# Side-chain replacements in a minibinder against a Thiomonas DUF934 protein

The starting design was an 82-residue minibinder that laid a three-stranded sheet across helices and loops of its target, a DUF934 domain-containing protein from an unclassified Thiomonas.

Target sequence: MKFIDSSRDPWVAHDPAAQQAGQAPAYALLALQDWLGLERSQRQQLSRGSRVGLVLPNDFEVEALEAELPALALLALQFPKWTDGRAYTQARLLRLRYRFAGELRATGQVLVDMLLPLARSGFDSAQLREDQDPLAARRALEFFPGHYQADARQPLQRPAGLAWAALAEAA

Starting binder sequence: MKVKEIEKMIIEFVSERFEDVNVYIESYSLKGGRVLFFVDVYNDNGELIFVYQLLLDIDEDNKDEIKEFFENLEKRYKKYRR

Modelled complex:
């Protein structure tokens, strides 16, 4: 898992109403509603000139985004509170059901203690809360490097007797 | 209530009320004595049908939170079966 350093992050907030497609950054990060407000041709034009990422509210049902996923390179999933687990559900659905291949980024109140369940949910990157120790973050993941089991990016074959199934719905 | 007791309650609830599904639970210790549960439900074809999370403070009485969780889980299951 990659930890985001804002001084080296290529993703730039982009408001399509304030700037036209010819001035979009190479890595354009849009609010969900701004993306959905574009006409299909405008979305296509933006995707030809830029890699497009979206910031998703954690109460957004990701099923509604299924048709858009091939055009998206990054989804930033939000933790307004570290105790609000809805973004884990979004990530697991995006990976396991909708097979999203782009970057999943954890943003907001992201603590070191969350890194293992974040990795198991299919997140590629995390923007840690400012008071979190990056060395502690690296150590936390070193004890559980890229598990070959049950994480959303590297699913295991389910055993028939004790296997189980999960489905998309944010709680 | 202990983590394994909560996991057992969830498995029993699903086993008693849901047909033709399999339940997978993972749990993670978080800050301040809280435990995050992932509850993934697959159908007999191995397709993911439900994904839930439940965050509990293990040192507190969680009866209302668990009751609400089970009510939501059953609502989604009934909608799936229709």
């Amino acid at each position: 898992m990659k930890f985001i350093d804002s001084s080296r992050d290529p993703w730039v907030a982009h408001d399509p109403a304030a700037q036209q497609a010819g001035q979009a950054p190479a890595y354009a990060l849009l609010a969900l509603q701004d993306w959905l407000g574009l006409e299909r041709s405008q979305r296509q034009q933006l995707s030809r000139g830029s890699r497009v990422g979206l910031v998703l509210p954690n109460d957004f049902e990701v099923e509604a985004l299924e048709a858009e996923l091939p055009a998206l390179a990054l989804l930033a999933l939000q933790f307004p509170k570290w105790t609000d687990g809805r973004a884990y559900t979004q990530a697991r659905l995006l990976r396991l059901r909708y097979r999203f291949a782009g970057e999943l980024r954890a943003t907001g109140q992201v603590l070191v203690d969350m890194l293992l369940p974040l990795a198991r949910s299919g997140f590629d990157s995390a923007q840690l809360r400012e008071d979190q120790d990056p060395l502690a973050a690296r150590r936390a993941l070193e004890f559980f490097p890229g598990h070959y089991q049950a994480d959303a990016r590297q699913p295991l074959q389910r055993p028939a007797g004790l296997a189980w199934a999960a489905l998309a719905e944010a709680a | 209530m202990k983590v394994k007791e909560i996991e057992k309650m969830i498995i029993e609830f699903v086993s008693e009320r849901f047909e033709d599904v399999n339940v997978y639970i993972e749990s993670y210790s978080l800050k301040g004595g809280r435990v995050l549960f992932f509850v993934d439900v697959y159908n007999d074809n191995g397709e993911l049908i439900f994904v839930y999370q439940l965050l509990l403070d293990i040192d507190e009485d969680n009866k209302d939170e668990i009751k609400e969780f089970f009510e939501n889980l059953e609502k989604r299951y009934k909608k799936y079966r229709r």

On the binder's first strand, Tyr28 rested against the target's Leu116, Pro117 and Arg120, while Leu30 and Lys31 met the target's Trp82 and Asp113. On the second, Leu36 and Phe38 covered the target's Tyr88 and Pro117, and on the third, Val51 lay against the target's Thr89, Arg92 and Leu93. The binder's Glu26 and Asp40 formed salt bridges with the target's Arg120 and Arg92, respectively. All structures and outcomes described here were computed from models of the interface, and none was measured.

## 1. Position 47

Replacing glutamate 47 with threonine was predicted to be very helpful. Neither side chain made a steady contact with the target from this binder loop, so direct contacts did not explain the gain, although the binder shifted its position. This variant became the current lead.

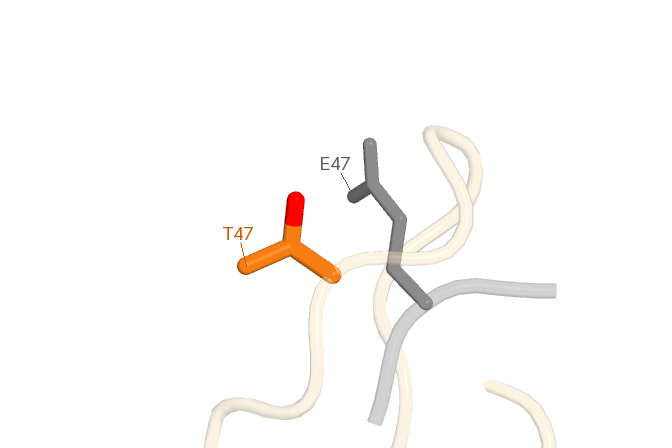
Glutamate 47 to threonine, with the old side chain in gray and the new in orange; target residues, blue in these close-ups, are too distant to appear. Here and below, any dashes link polar atoms that lie close in one sampled model; the text goes by what most predictions agree on, which may be fewer bonds.

## 2. Position 28

Changing tyrosine 28 to glutamine was computed to be highly unfavorable. The tyrosine had lain against the target's Leu116, Pro117 and Arg120 and hydrogen-bonded to that arginine. With glutamine, the binder could not be placed reliably. Glutamine can also form hydrogen bonds, so the missing piece was probably the broad ring face over this largely nonpolar patch. The lead was unchanged.

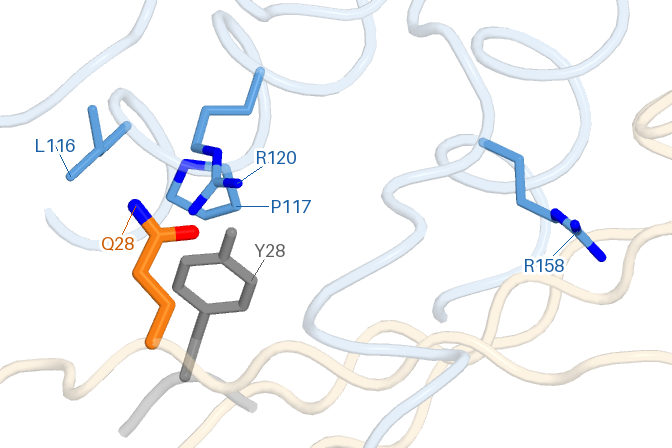
Tyrosine 28 to glutamine, with the target's Leu116, Pro117, Arg120 and Arg158.

## 3. Position 34

The variant changing arginine 34 to tyrosine was expected to be a weaker binder than the current lead. The new ring on the second strand kept the arginine's contact with the target's Trp82 and also reached Thr83. Elsewhere, the binder's Tyr28 lost its hydrogen bond to the target's Arg120, which may have outweighed the added contact. Arg34 was retained.

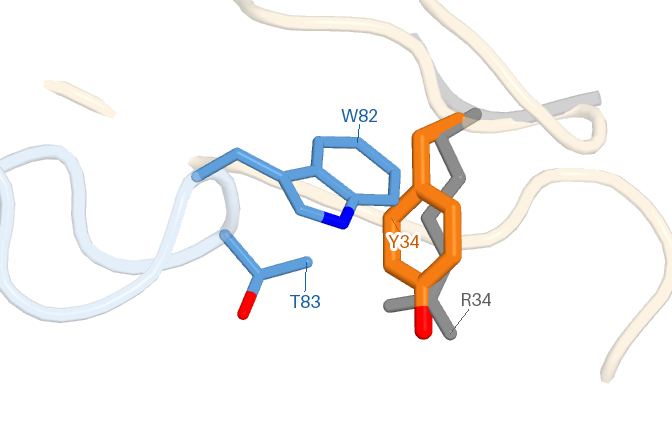
Arginine 34 to tyrosine, beside the target's Trp82 and Thr83.

## 4. Positions 28 and 53

Together, tyrosine 28 to phenylalanine and glutamine 53 to histidine were predicted to be helpful. Phe28 preserved the packing against the target's Leu116, Pro117 and Arg120 but could not form the hydroxyl's hydrogen bond. As the binder shifted, its Tyr24 formed one with Arg120 instead.

On the third strand, Gln53 had touched only the target's Gly85, whereas His53 hydrogen-bonded to that residue's backbone and extended over Arg86 and Thr89. The wider coverage was a plausible source of the gain, but the replacements were not tested separately. Both were carried forward in the new lead.

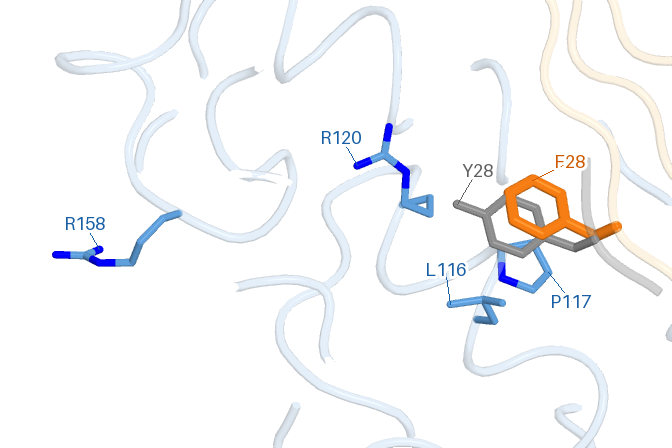
Tyrosine 28 to phenylalanine, with the target's Leu116, Pro117, Arg120 and Arg158.

## 5. Position 31

Lysine 31 to proline was computed to be unfavorable. Proline still touched the target's Trp82 and Asp113, but the backbone hydrogen bond to Asp113 disappeared and the binder moved. Proline has no backbone NH to donate and restricts the shape of a strand, and either property could have accounted for the decline. The lead kept Lys31.

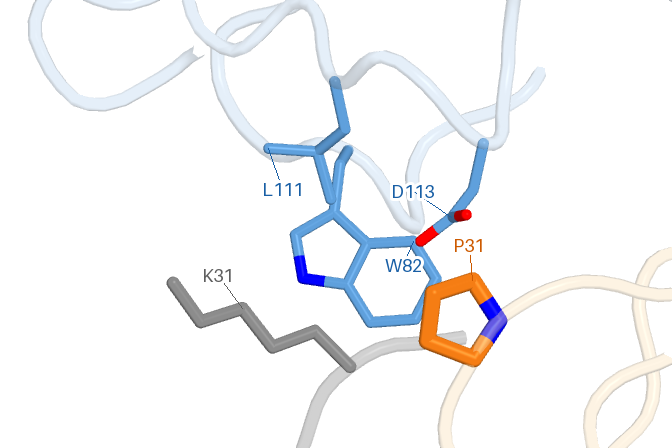
Lysine 31 to proline, near the target's Trp82, Leu111 and Asp113.

## 6. Position 34

Arginine 34 to tyrosine, now made in the lead carrying Phe28 and His53, was predicted to be harmless but no help. Both side chains contacted only the target's Trp82. The binder's Lys79 gained a salt bridge with the target's Glu61, while its Tyr24 lost the hydrogen bond to Arg120. The contrast with variant 3 suggested that this replacement's effect depended on the surrounding design. It was not adopted.

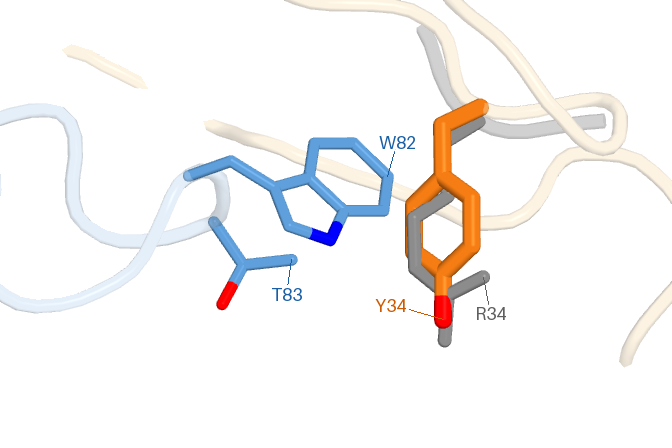
Arginine 34 to tyrosine, shown with the target's Trp82 and Thr83.

## 7. Positions 28 and 76

Combining phenylalanine 28 to alanine with arginine 76 to leucine was predicted to be very harmful, and no reliable binding arrangement emerged. Alanine removed the ring that had covered the target's Leu116, Pro117 and Arg120. Leucine, in the binder's second helix, removed the charge that had paired with the target's Glu61. Variant 2 made the missing ring the likelier cause, although both could have contributed. The lead stood.

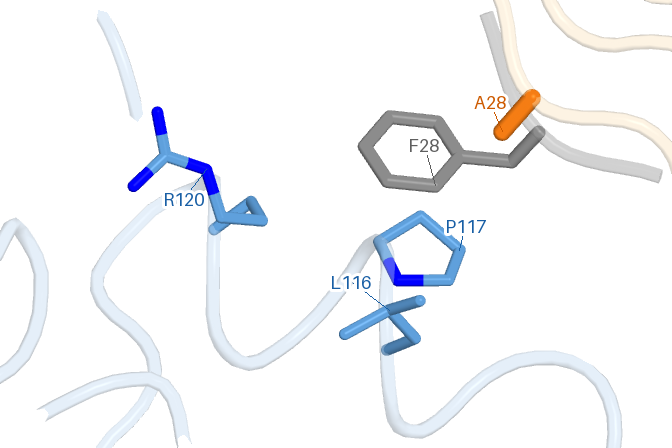
Phenylalanine 28 to alanine, laid onto the earlier design's pose, with the target's Leu116, Pro117 and Arg120.

## 8. Position 47

Returning threonine 47 to glutamate gave a variant expected to be a weaker binder. Threonine had only grazed the target's Arg97, and glutamate made no lasting contact. The binder shifted, and its Tyr24 lost the hydrogen bond to the target's Arg120. The result agreed with variant 1 and suggested an indirect effect on how the binder sat. Thr47 stayed.

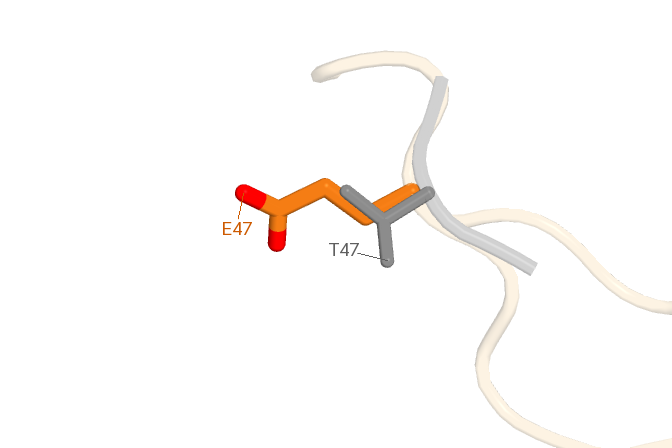
Threonine 47 to glutamate, with the old binder laid onto the new pose and no target residue near enough to draw.

## 9. Positions 50 and 51

Phenylalanine 50 to methionine, paired with valine 51 to threonine, was computed to be about neutral. Met50 gave up a marginal contact with the target's Leu93. Thr51 remained against the target's Arg92 and Leu93 but left Thr89, which the binder's His53 now hydrogen-bonded to in a shifted pose. Threonine is branched and close to valine in size, which may explain why it was tolerated. Neither replacement was kept.

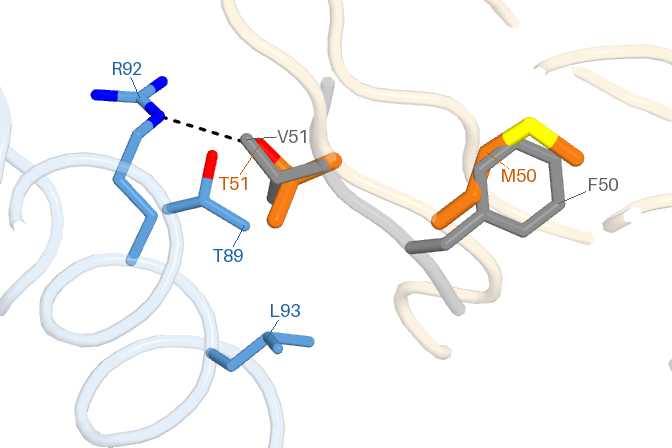
Valine 51 to threonine and phenylalanine 50 to methionine, with the old binder laid onto the new pose, near the target's Thr89, Arg92 and Leu93.

## 10. Positions 38, 48, 55 and 76

A variant combining phenylalanine 38 to leucine, leucine 48 to valine, leucine 55 to methionine and arginine 76 to lysine was expected to be a stronger binder. Leu38 stayed on the target's Tyr88 and Arg92 but no longer reached Pro117. Val48 kept the target's Leu96 and gained Pro159, giving up Leu93 and a backbone hydrogen bond to Arg97. Met55, like the leucine before it, lay against the target's Thr83.

Lys76 lost the salt bridge with the target's Glu61, but the binder's Lys79 took it over. The binder's Glu26 also came to rest against the target's Arg120, as Tyr24 lost its hydrogen bond there. Smaller side chains at 38 and 48 may have let the sheet settle into a better position, though no single replacement could be credited. The whole set passed into the new lead.

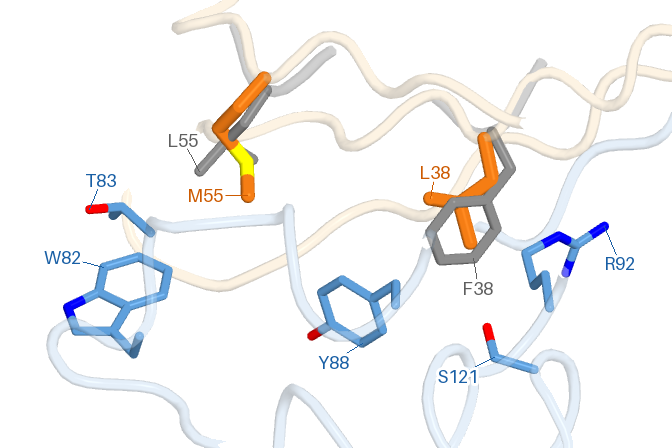
Phenylalanine 38 to leucine and leucine 55 to methionine, with the old binder laid onto the new pose, beside the target's Thr83, Tyr88 and Arg92.

## 11. Positions 3 and 40

Valine 3 to threonine and aspartate 40 to glutamate were jointly predicted to be harmless. Position 3, in the binder's first helix, had no steady target contact in either form. The longer Glu40 kept the salt bridge with the target's Arg92 and added one with Arg158, while the binder's Glu26 stopped packing against Arg120. Either acid appeared to suit this arginine-rich surface, and with no net gain the lead was unchanged.

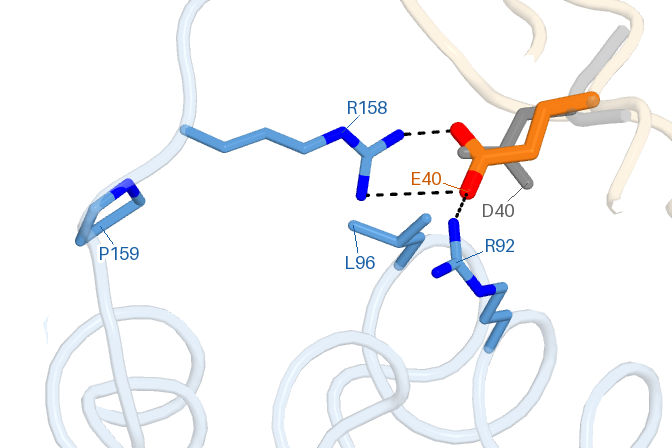
Aspartate 40 to glutamate, with the target's Arg92, Leu96, Arg158 and Pro159.

## 12. Position 51

Valine 51 to tyrosine was computed to be strongly unfavorable. The ring touched the target's Arg92, Leu93 and Leu96 but left Thr89. The binder shifted, its Glu26 lost the salt bridge with the target's Arg92, and its Lys31 separated from the target's Leu111. New hydrogen bonds from the binder's Tyr52 and His53 did not compensate. Since threonine had also left Thr89 without an overall penalty, the likely problem was bulk that displaced the sheet. Val51 was retained.

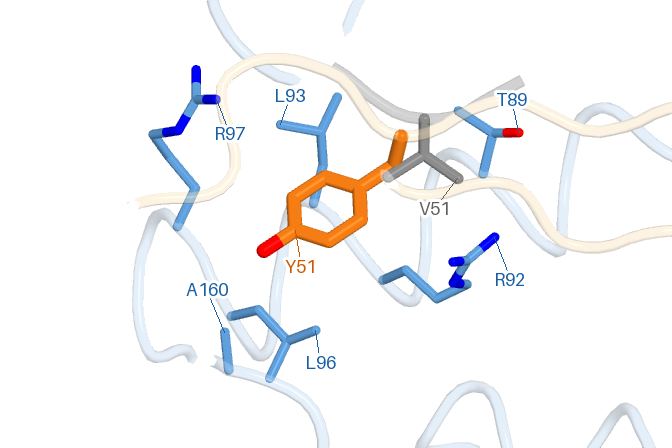
Valine 51 to tyrosine, among the target's Thr89, Arg92, Leu93 and Leu96.

## 13. Positions 11 and 42

The pairing of isoleucine 11 to glutamate with tyrosine 42 to leucine was computed to be essentially neutral. Neither position held a steady contact in the current lead or the variant, which probably explained the tolerance. Elsewhere, the binder's Lys76 gained a salt bridge with the target's Glu63, and its Glu26 lost packing against Arg120. The pair was not carried forward.

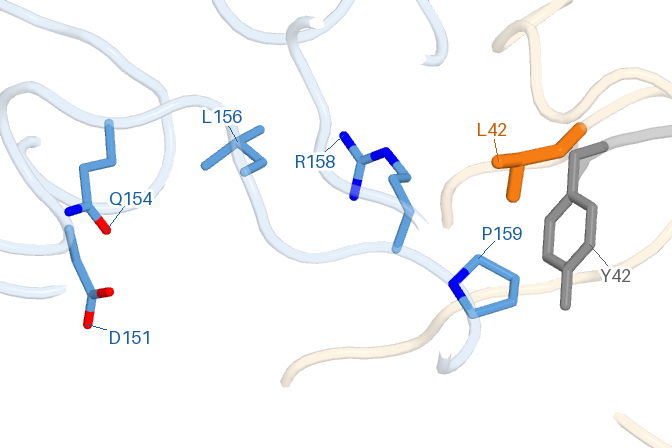
Tyrosine 42 to leucine, with the target's Leu156, Arg158 and Pro159.

## 14. Positions 11, 28, 30 and 38

Isoleucine 11 to methionine, phenylalanine 28 to histidine, leucine 30 to valine and leucine 38 to serine were together predicted to be harmful. Position 11 remained out of steady contact. His28 kept the target's Leu116 and Pro117 but lost Arg120, and Ser38 left Tyr88 and only brushed Arg92. Val30 added the target's Asp113 and Met114 to the existing Trp82 contact.

In the shifted pose, the binder's Glu26 also lost its salt bridge with the target's Arg92. Smaller, more polar residues at 28 and 38 plausibly thinned the central packing, but their effects were not isolated. The lead stayed as it was.

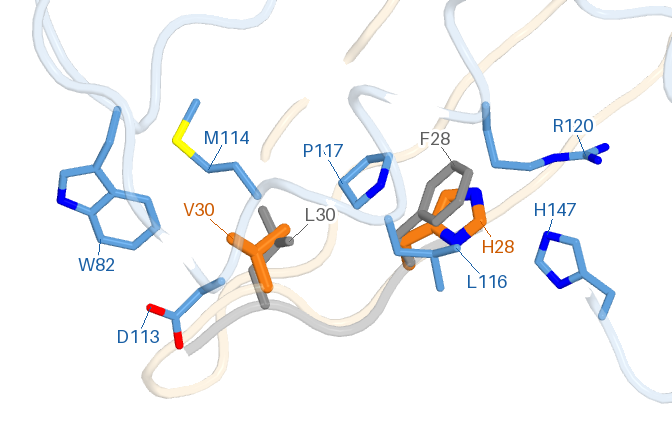
Phenylalanine 28 to histidine and leucine 30 to valine, near the target's Trp82, Asp113, Met114, Leu116, Pro117 and Arg120.

## 15. Position 34

Arginine 34 to lysine was predicted to be harmless, without a clear benefit. Lysine kept the contact with the target's Trp82 and added Thr83, while the binder's Glu26 lost its packing against Arg120. Both side chains are long and positively charged, and could presumably lie along the tryptophan ring in much the same way. Arg34 remained in the lead.

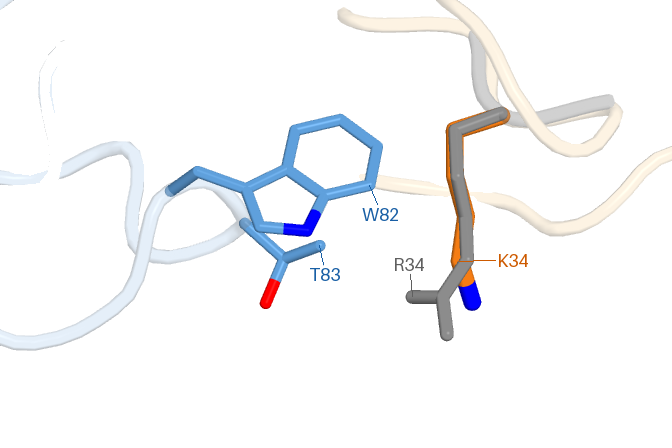
Arginine 34 to lysine, beside the target's Trp82 and Thr83.

## 16. Positions 26, 29, 36 and 50

With glutamate 26 to glutamine, serine 29 to tyrosine, leucine 36 to phenylalanine and phenylalanine 50 to leucine, the design was expected to be a weaker binder. Gln26 still rested on the target's Arg120 but, being uncharged, lost the salt bridges with Arg92 and Arg120. Phe36 added the target's Gly85 to its Tyr88 and Pro117 contacts. Position 29 still lacked a steady contact, and position 50 still only skimmed the target's Leu93.

The lost charge pairing was a likely cause, although the larger ring at 36 and the accompanying shift in pose may also have mattered. None of these replacements was kept.

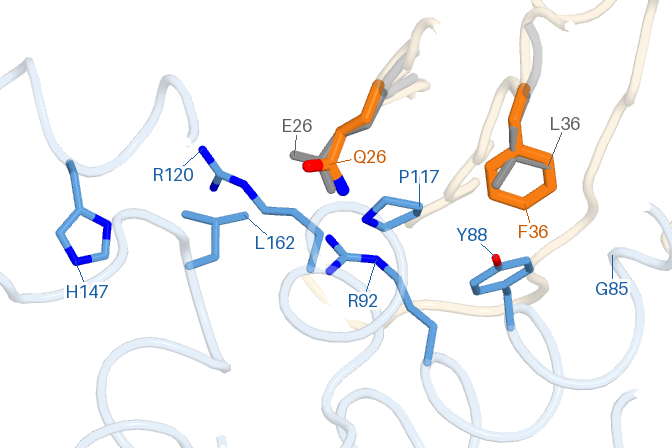
Glutamate 26 to glutamine and leucine 36 to phenylalanine, with the target's Gly85, Tyr88, Arg92, Pro117 and Arg120.

## 17. Positions 34 and 36

Arginine 34 to alanine together with leucine 36 to methionine was computed to be highly unfavorable. Ala34 still touched the target's Trp82, and Met36 still met Tyr88 and Pro117. The binder shifted and its Lys31 lost the target's Leu111, but these changes did not readily explain so large a decline. Alanine may have covered too little of the tryptophan, or flexible methionine may have fitted less snugly than leucine. The lead was retained.

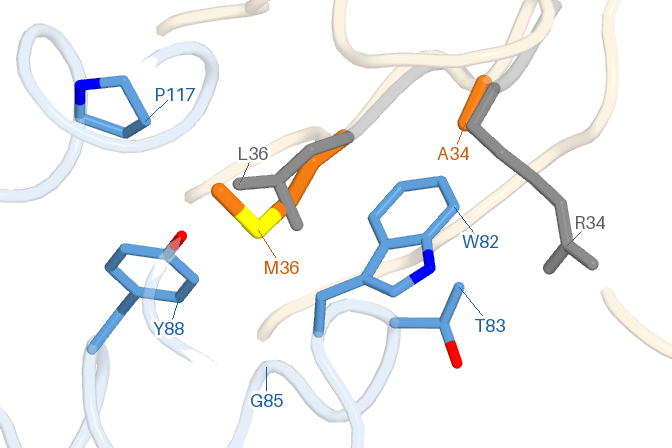
Leucine 36 to methionine and arginine 34 to alanine, with the target's Trp82, Thr83, Gly85, Tyr88 and Pro117.

## The final design and what the target favored

The best design overall was variant 10, which carried Phe28, Leu38, Thr47, Val48, His53, Met55 and Lys76. Its interface was modelled with confidence, and it was expected to be a much stronger binder than the starting design.

Final binder sequence: MKVKEIEKMIIEFVSERFEDVNVYIESFSLKGGRVLFLVDVYNDNGTVIFVYHLMLDIDEDNKDEIKEFFENLEKKYKKYRR

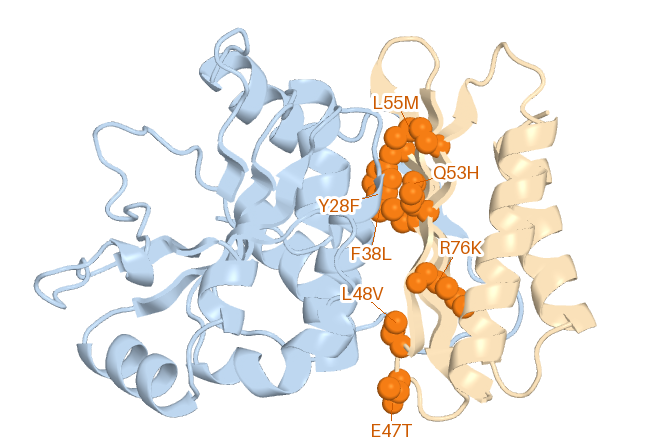
The final complex, with the target in pale blue, the binder in pale orange and the side chains that differ from the start as orange spheres.

The predictions favored a binder sheet with a closely fitted nonpolar center. Position 28 called for a large aromatic ring, phenylalanine or tyrosine, over the target's Leu116, Pro117 and Arg120. Leucines at 36 and 38 suited the target's Tyr88, and a small branched residue at 51 suited Arg92 and Leu93. His53 over the target's Gly85, Arg86 and Thr89, Val48 against Leu96 and Pro159, and Met55 on Thr83 all belonged to favorable combinations, although none was tested alone.

Around that center, the predictions favored acidic binder residues at 26 and 40 facing the target's Arg92 and Arg120, a backbone at 31 able to hydrogen-bond to the target's Asp113, and arginine or lysine at 34 against Trp82. Threonine was preferred to glutamate at 47 despite scarcely reaching the target.

The replacements to avoid, by these predictions, were glutamine at 28, proline at 31 and a bulky ring at 51. Alanine or histidine at 28, serine at 38, an uncharged residue at 26, and alanine at 34 with methionine at 36 were also suspect, though seen only in combinations. Added contacts did not in themselves improve a design, particularly when they came at the cost of the central packing or the salt bridges beside it.